# Substitutions in a nanobody designed against ribosomal protein bL21

The target is large ribosomal subunit protein bL21 from Candidatus Kuenenbacteria bacterium.

Target sequence: MSKIAVVRTGGKQYVVKEKDTIKAEKLNLNVGDKLDLEVLMLGEEDGSKVEVGQPVLSTKSKAKVVEQGRAKKIRVVHYKNKTRQHKVYGHRQPFTKLEIESLG

Starting nanobody, numbered sequentially along the chain: QVQLQESGGGLVQSGGSLRLSCAASRNISSLVWVGWYRQAPGNQRELVASIILYDILLYVDSVKGRFTISRDIAENTVYLQMNSLNPEDTAVYYCKGVTARGRISTAYWGKGTQVTVSS

The predicted pose of the binder on its target:
């Protein structure tokens, strides 16, 4: 029976197991750096032995930065008032890929 | 303390759809985990889909894109919409709810509803 956690970083939550990777909002860290993530829930993957924080548990999940990058380009449309033209800009959302080393 | 009752099972042709319901005797907003599980003959009961911490959805790979878990708080009911069914989905389907207070959790199970998908 594998353990799972719900972790929170960058205002978003992720259901993870050990060794999972997640793409989180950009963090100002270097590849190889380690960090703690908030843990909202621990349990087994089948929903047994559930432990829930109020809103977070006192234990922390350990993670390591494995990549700093940008997402695939998305189209961003802006309209100029005077010319009625629109411009399509490439926007690539920055992200930090994290590997979960321990759940808590 | 929480009673769960499944309904909506039955016999359906391959490719068909069913919607399962799990009615709860108490406010489902108090359940930190609600989920659907299934058990085929000779197999262990397995998770199919769950709602975790009220709004986080989890599906096993074999049902992604075909099944949708949802809930209606006003009706105290959890649903499983099952589309594109195939014979491998044949099982007894169980509803599970979990309450938790810190490290103490309690699980409640329904009695199950049979789903049979014919070729």
């Amino acid at each position: 029976m594998s353990k799972i956690a719900v972790v929170r970083t960058g205002g978003k939550q992720y259901v993870v197991k050990e060794k999972d990777t997640i793409k989180a909002e950009k963090l100002n860290l270097n590849v190889g750096d380690k960090l703690d993530l908030e843990v909202l829930m621990l349990g087994e993957e089948d929903g047994s032995k559930v432990e829930v924080g109020q809103p977070v548990l006192s234990t922390k999940s350990k993670a390591k930065v494995v990549e700093q990058g940008r997402a695939k380009k998305i189209r961003v449309v802006h309209y100029k008032n005077k010319t009625r033209q629109h411009k399509v800009y490439g926007h690539r959302q920055p992200f930090t890929k994290l590997e979960i080393e321990s759940l808590g | 303390q929480v009673q769960l009752q499944e309904s909506g099972g039955g016999l359906v042709q391959s490719g068909g759809s069913l919607r399962l319901s799990c009615a709860a005797s108490r406010n489902i907003s108090s359940l930190v985990w609600v989920g659907w599980y299934r058990q085929a003959p000779g197999n262990q009961r397995e998770l199919v889909a769950s709602i975790i911490l009220y709004d986080i959805l989890l599906y096993v790979d074999s049902v992604k894109g075909r099944f949708t878990i949802s809930r209606d708080i006003a009706e105290n009911t959890v649903y499983l919409q099952m589309n594109s069914l195939n014979p491998e989905d044949t099982a007894v389907y169980y509803c599970k709810g979990v309450t938790a207070r810190g490290r103490i959790s309690t699980a409640y199970w329904g009695k199950g509803t049979q789903v049979t998908v014919s070729s």

All structures and outcomes here are computed predictions, untested by experiment.

## Trial 1: p.Ile52Glu

Binder Ile52, in CDR2, rests against target Met41. With glutamate in its place, predicted affinity falls sharply. Glu52 still touches Met41, but binder Trp33 loses target Ile4 and Met41, and binder Leu53 loses target Val6. The likely cost is a carboxylate held against a nonpolar surface that cannot offset its charge.

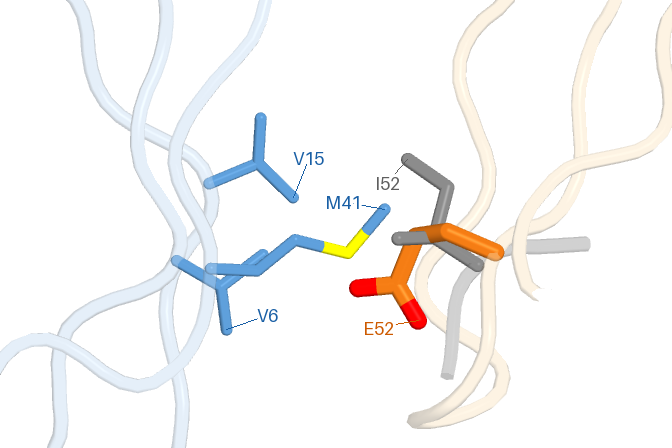
The p.Ile52Glu substitution beside target Val6, Val15 and Met41, with the old side chain gray, the new one orange and target residues blue. Dashes in these pictures mark polar contacts in a single prediction; the text follows the consensus of the predictions, so the two can differ.

## Trial 2: p.Leu57Thr

Leu57, also in CDR2, has no consistent contact with the target. The modelled interaction is essentially unchanged, and the starting design remains the parent sequence. Thr57 likewise stays clear of the target, which probably explains why a smaller, more polar residue is tolerated.

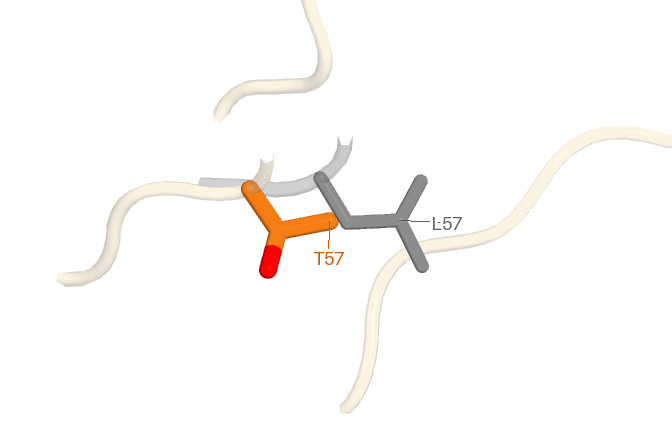
The p.Leu57Thr substitution, with no target residue near enough to draw.

## Trial 3: p.Ser105Pro

Ser105, in CDR3, lies against target Val50 and hydrogen bonds to its backbone. The proline variant is a poorer predicted binder. Pro105 only grazes Val50, and binder Val98 loses that residue too. Proline has neither a hydroxyl nor a backbone NH to donate, so the missing hydrogen bond plausibly loosens CDR3 from this target loop.

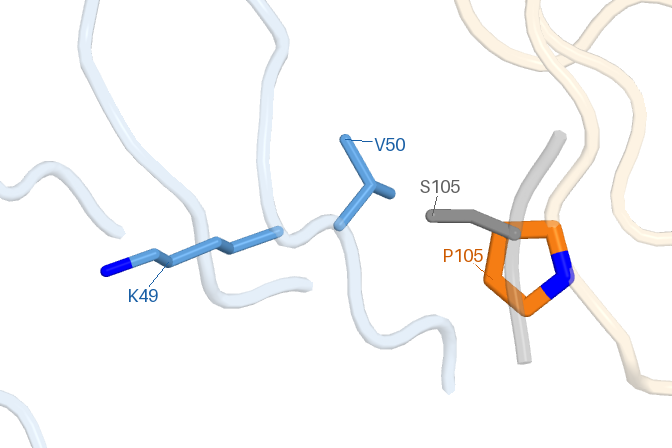
The p.Ser105Pro substitution near target Lys49 and Val50.

## Trial 4: p.Val98Pro

Val98, in CDR3, makes nonpolar contact with target Val50. Proline here is strongly disfavored by the calculation. No reliable binding arrangement emerges, so new contacts cannot be assigned. Proline may distort the base of CDR3, close to binder Lys96, which hydrogen bonds to the backbone of target Asp46 and Gly47.

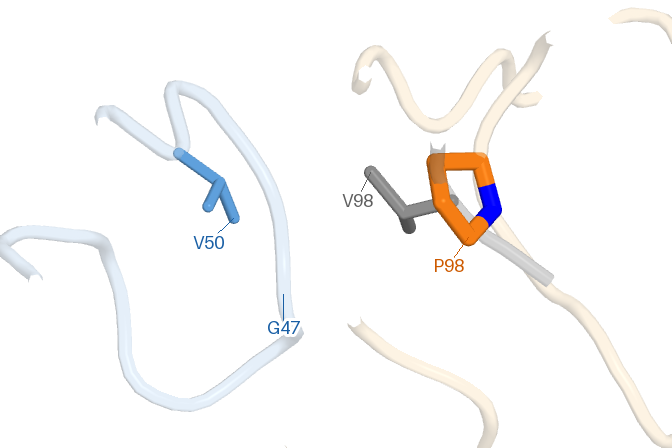
The p.Val98Pro substitution near target Gly47 and Val50.

## Trial 5: p.Thr106Pro

Thr106 follows Ser105 in CDR3 and does not regularly touch the target. The modelled interaction gets weaker. Pro106 makes no lasting contact either, and the only loss is between binder Ile56 and target Val6. The contacts offer little explanation, although proline may restrict the shape of CDR3.

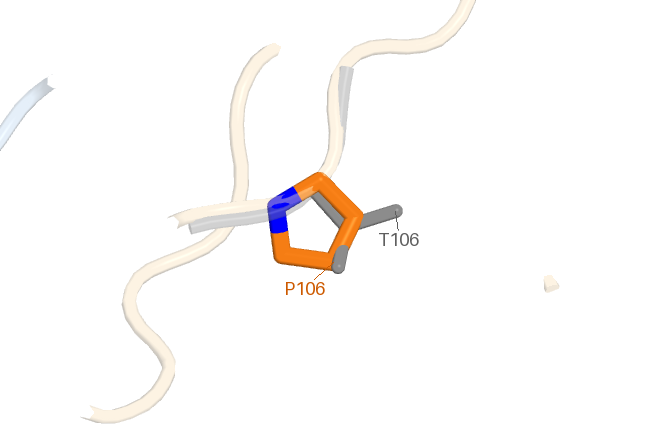
The p.Thr106Pro substitution, with no target residue within drawing range.

## Trial 6: p.Ile52Tyr

Tyrosine replaces the CDR2 isoleucine that touches target Met41. Predicted affinity falls. Tyr52 reaches target Ile4, Val6, Val15 and Met41 and hydrogen bonds to the Glu45 backbone, but binder Leu53 loses target Val6 and Leu40, and binder Trp33 loses target Ile4. The ring seems to gain its contacts by displacing its neighbors.

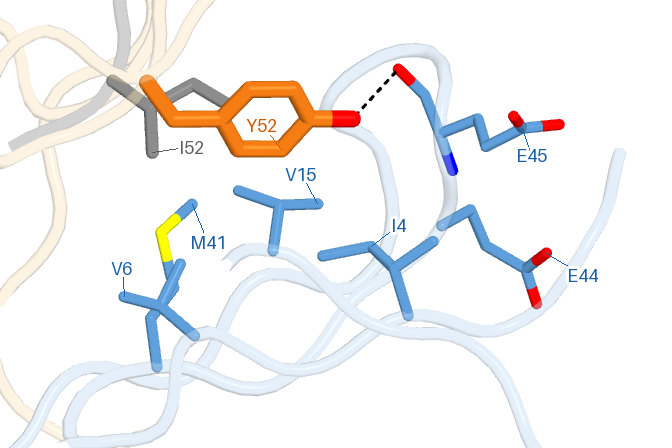
The p.Ile52Tyr substitution among target Ile4, Val6, Val15, Met41, Glu44 and Glu45.

## Trial 7: p.Ser105Gln

This substitution lengthens the CDR3 residue that hydrogen bonds to the backbone of target Val50. Predicted affinity holds about level, so the parent sequence stays. Gln105 contacts and hydrogen bonds to the backbone of both target Lys49 and Val50, while binder Val98 loses Val50. Together with the proline result, this suggests that preserving the hydrogen bond matters more than side-chain length.

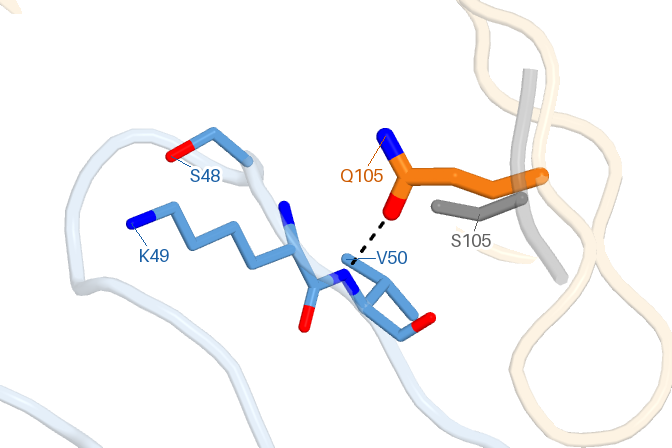
The p.Ser105Gln substitution alongside target Ser48, Lys49 and Val50.

## Trial 8: p.Leu53Arg

Leu53, in CDR2, sits in a hydrophobic patch formed by target Val6, Leu40, Met41 and Val52. The arginine variant is disfavored by the calculation. Arg53 gives up that packing for a hydrogen bond to the backbone of target Gly53, and binder Ile52 loses target Met41. The polar contact apparently cannot repay the loss of buried nonpolar surface.

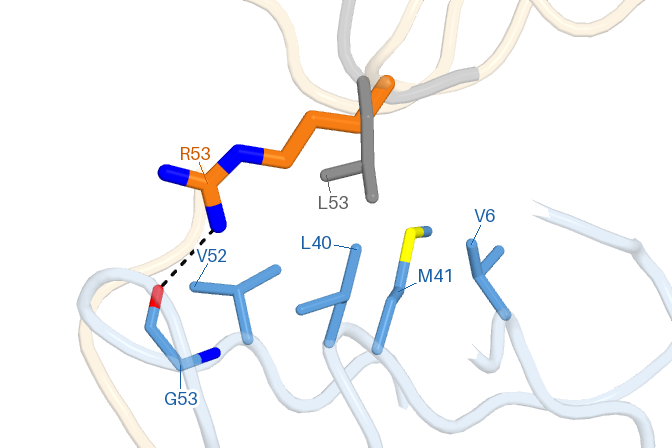
The p.Leu53Arg substitution with target Val6, Leu40, Met41, Val52 and Gly53.

## Trial 9: p.Leu57Thr + p.Leu58Arg

Neither CDR2 leucine has a steady target contact in the parent sequence. The double variant is a comparable predicted binder and is not carried forward. Thr57 remains off the target, while Arg58 touches target Val15 and forms a salt bridge with target Glu45. That gain may be cancelled by the nearby positive charge of target Lys17, or by binder Trp33 losing target Ile4 and Met41.

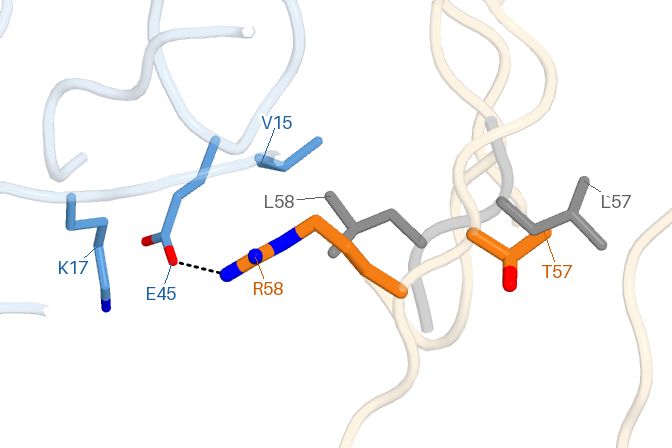
The p.Leu57Thr + p.Leu58Arg substitutions with target Val15, Lys17 and Glu45.

## Trial 10: p.Ser29Asp + p.Ile56Leu

Ser29, in CDR1, makes no persistent target contact, while Ile56, in CDR2, touches target Val6 and Gln13. Predicted affinity rises, and this variant becomes the parent sequence. Asp29 stays off the interface. Leu56 keeps the old contacts and adds target Val15, which binder Ile52 now reaches as well. Fuller coverage of these target strands is a plausible cause, but neither substitution is tested alone.

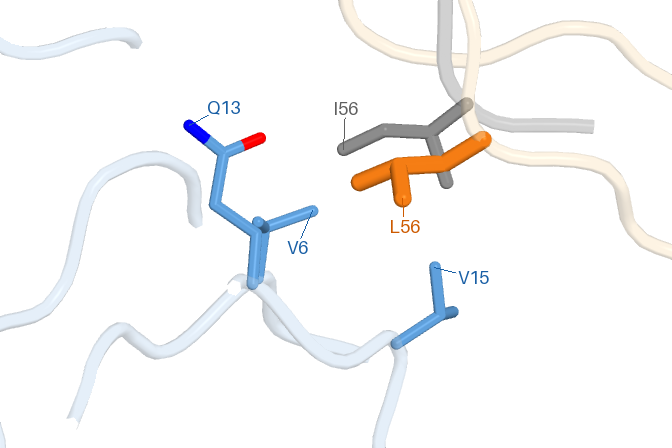
The p.Ile56Leu substitution against target Val6, Gln13 and Val15.

## Trial 11: p.Leu53Ile

In the new parent sequence, binder Leu53 touches target Val6 and Leu40. The modelled interaction gets stronger, and Ile53 is carried forward. It retains those contacts and adds target Met41, while binder Trp33 gains target Ile4 and Glu45, and binder Tyr54 gains target Gln13. Unlike arginine, isoleucine keeps the position nonpolar, and its branching near the backbone probably fits the patch better than leucine's shape.

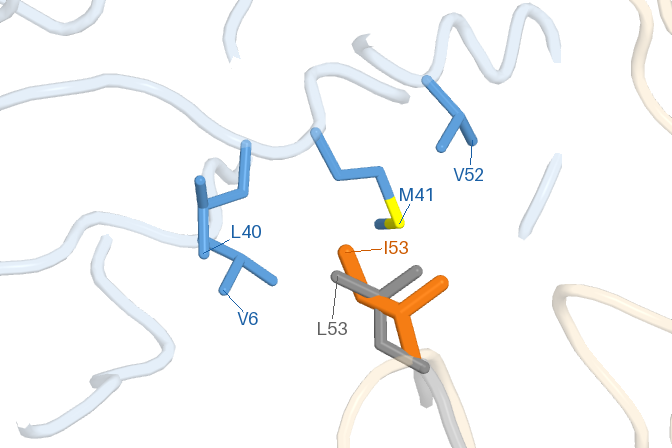
The p.Leu53Ile substitution by target Val6, Leu40, Met41 and Val52.

## Trial 12: p.Ile52Tyr + p.Tyr54Thr + p.Leu56Tyr

Within CDR2, Ile52 touches target Val15 and Met41, Tyr54 touches target Gln13 and Leu40, and Leu56 spans target Val6, Gln13, Tyr14 and Val15. The triple variant is a much poorer predicted binder. The nanobody shifts position: Tyr52 hydrogen bonds to the backbone of target Glu44, Tyr56 hydrogen bonds to target Glu45, and Thr54 moves to target Val15. These residues no longer cover target Val6, Gln13 or Leu40, which likely outweighs the new bonds, though the individual effects cannot be separated.

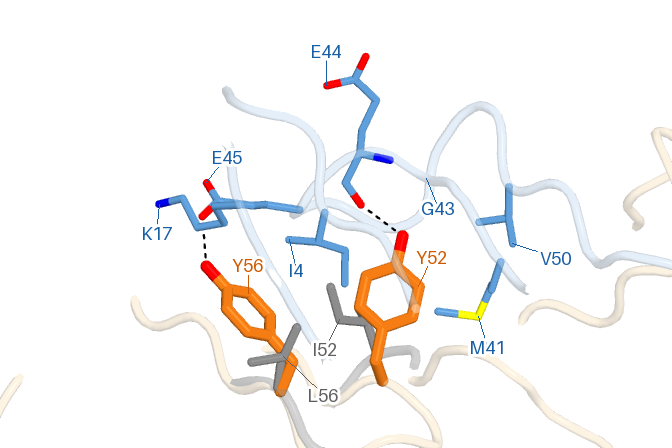
The p.Ile52Tyr and p.Leu56Tyr substitutions, with the old binder laid onto the new pose, near target Ile4, Lys17, Met41, Glu44, Glu45 and Val50.

## Trial 13: p.Tyr54Val

Binder Tyr54 lies against target Gln13 and Leu40. With valine, predicted affinity falls steeply. Val54 holds no steady contact, binder Ile53 loses target Leu40, and binder Leu58 loses target Val15. Valine is probably too short to span this site, so hydrophobicity alone does not replace the tyrosine ring.

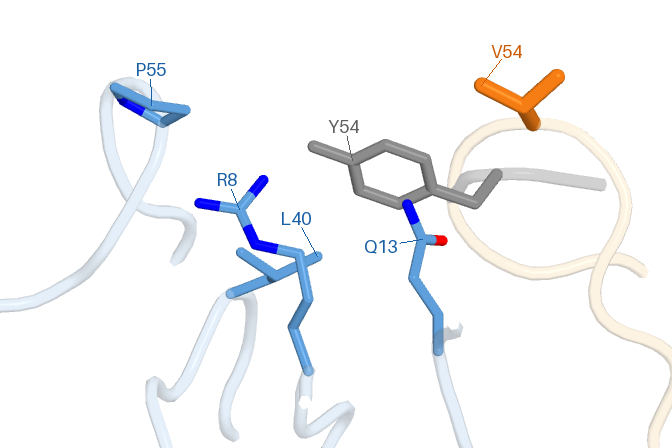
The p.Tyr54Val substitution near target Arg8, Gln13, Leu40 and Pro55.

## Trial 14: p.Leu58Arg + p.Thr106Ser

Binder Leu58 now touches target Val15, whereas Thr106 in CDR3 remains off the target. The pair is disfavored by the calculation. Arg58 keeps Val15 and again forms a salt bridge with target Glu45 close to target Lys17, while Ser106 makes no regular contact. Binder Trp33 loses its packing with target Ile4, Met41 and Glu45. Either substitution could be responsible, and the salt bridge evidently does not guarantee a gain.

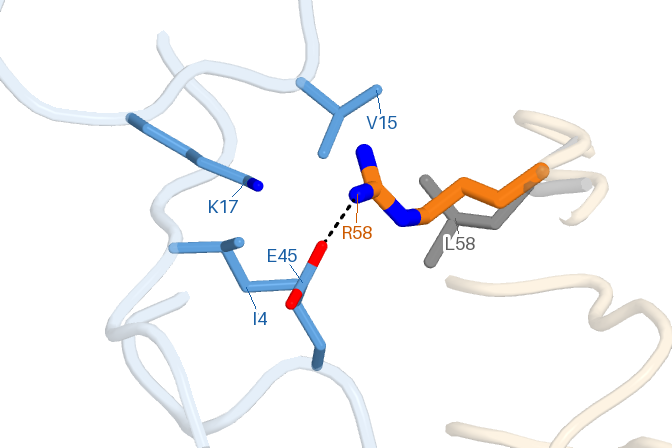
The p.Leu58Arg substitution among target Ile4, Val15, Lys17 and Glu45.

## Trial 15: p.Ile53Leu + p.Leu56Ile + p.Ser105Leu

Binder Ile53 covers target Val6, Leu40 and Met41, binder Leu56 covers target Val6 and Gln13 through Val15, and binder Ser105 hydrogen bonds to target Val50. The modelled interaction gets far weaker, and the complex cannot be placed with confidence. The CDR2 changes undo earlier accepted substitutions, and leucine at 105 removes a polar side chain. Because the starting design accommodates Leu53 and Ile56, Leu105 is a suspect, but its effect is not isolated.

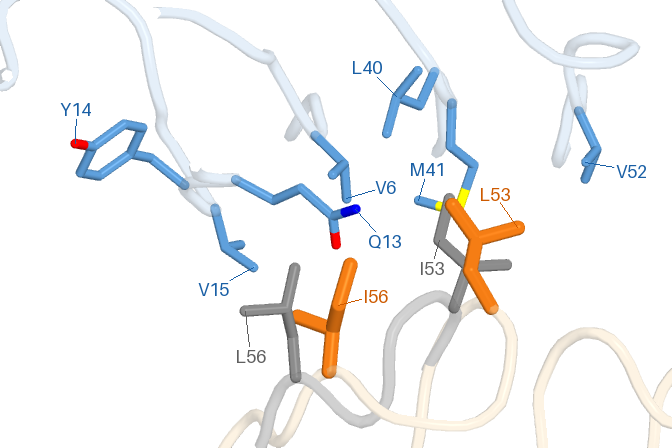
The p.Ile53Leu and p.Leu56Ile substitutions with target Val6, Gln13, Tyr14, Val15, Leu40, Met41 and Val52.

## Trial 16: p.Val32Ile + p.Trp33Ser + p.Ser105Phe

In CDR1, Val32 touches target Val52, and Trp33 spreads across target Ile4, Met41 and Glu45 through Gly47. In CDR3, Ser105 bonds to the backbone of target Val50. Predicted affinity falls a long way, and no dependable complex is obtained. Removing the broad tryptophan ring and putting a bulky nonpolar group at 105 are both plausible causes, and a contribution from Ile32 cannot be excluded.

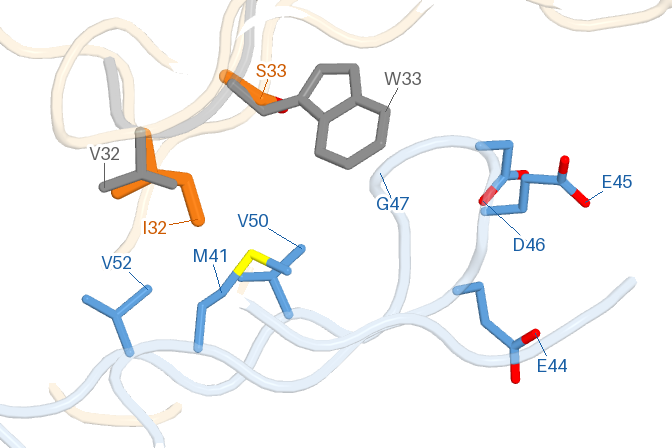
The p.Val32Ile and p.Trp33Ser substitutions near target Met41, Glu44 through Gly47, Val50 and Val52.

## Trial 17: p.Leu57Thr + p.Leu58Arg + p.Arg103Lys

In CDR2, Leu57 is off the target and Leu58 touches target Val15. In CDR3, Arg103 forms a salt bridge with target Glu51. The combination is favored by the calculation and becomes the parent sequence.

Thr57 brushes target Val15, and Arg58 lies along target Ile4, Val15 and Lys17 while pairing with target Glu45. Lys103 still touches Glu51 but without the salt bridge. Binder Trp33 trades packing with target Ile4, Met41 and Glu45 for a hydrogen bond to the Glu45 backbone, and binder Val98 gains target Gly47. The broader packing of Arg58 may help, but arginine here brings no gain in trials 9 and 14, so the improvement can be assigned only to the combination.

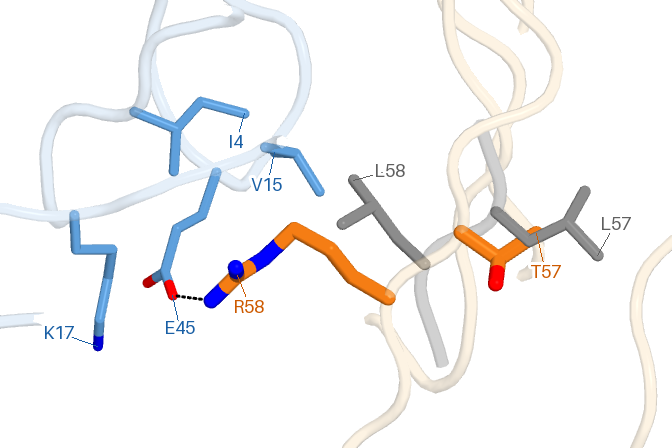
The p.Leu57Thr and p.Leu58Arg substitutions beside target Ile4, Val15, Lys17 and Glu45.

## Trial 18: p.Tyr54Trp + p.Arg58Tyr

Binder Tyr54 touches target Gln13 and Leu40, and binder Arg58 lies along target Ile4, Val15 and Lys17 with a salt bridge to Glu45. This variant is a far poorer predicted binder. Trp54 extends onto target Val6 and Met41, while binder Ile53 loses target Val6 and Leu40, and binder Ile52 loses target Val15. Tyr58 hydrogen bonds to Glu45 but drops arginine's other contacts. Crowding by tryptophan and the loss of arginine's reach may both contribute.

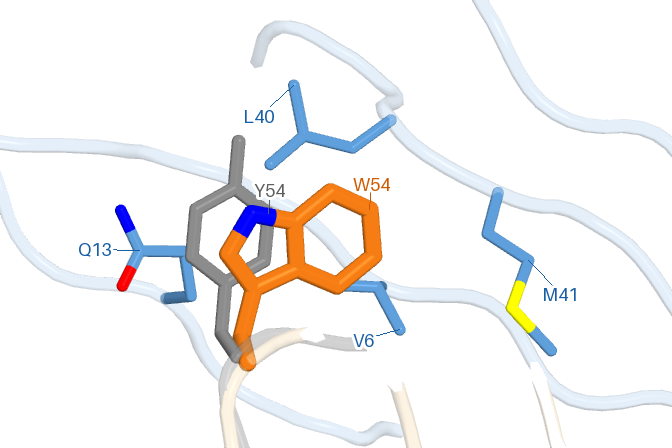
The p.Tyr54Trp substitution against target Val6, Gln13, Leu40 and Met41.

## Final design

The best design comes from trial 17 and carries p.Ser29Asp + p.Leu53Ile + p.Ile56Leu + p.Leu57Thr + p.Leu58Arg + p.Arg103Lys. It is a much better predicted binder than the starting nanobody, with a confidently modelled interface.

Final sequence: QVQLQESGGGLVQSGGSLRLSCAASRNIDSLVWVGWYRQAPGNQRELVASIIIYDLTRYVDSVKGRFTISRDIAENTVYLQMNSLNPEDTAVYYCKGVTARGKISTAYWGKGTQVTVSS

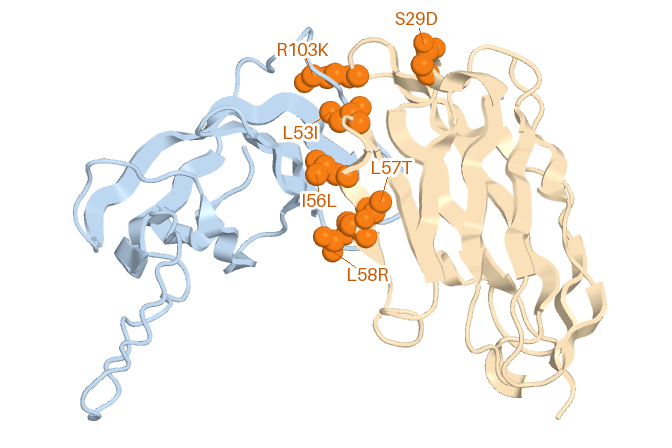
The whole final complex, with the target pale blue, the binder pale orange and side chains that differ from the start shown as orange spheres.

## What the predictions favor against bL21

On the target strands bearing Val6, Gln13, Val15, Leu40 and Met41, the predictions favor closely fitted, largely nonpolar CDR2 side chains: isoleucine at 52 and 53, tyrosine at 54 and leucine at 56. Binder Arg58 can pair with target Glu45 at the edge of this patch, but it is favored only in the design that also has Thr57 and Lys103.

Along the target loop from Glu45 to Val52, the favored design hydrogen bonds to the backbone through binder Trp33, framework Tyr37, Lys96 and Ser105. Position 105 appears to need a polar donor, with serine and glutamine about equal. Compact nonpolar binder residues, Val32, Val98 and Ala100, cover target Val50 and Val52.

The predictions disfavor glutamate at binder position 52, arginine at 53, a short side chain at 54, and proline at 98, 105 or 106. They also argue against larger rings in CDR2 that add contacts of their own while pushing neighboring residues off the hydrophobic patch.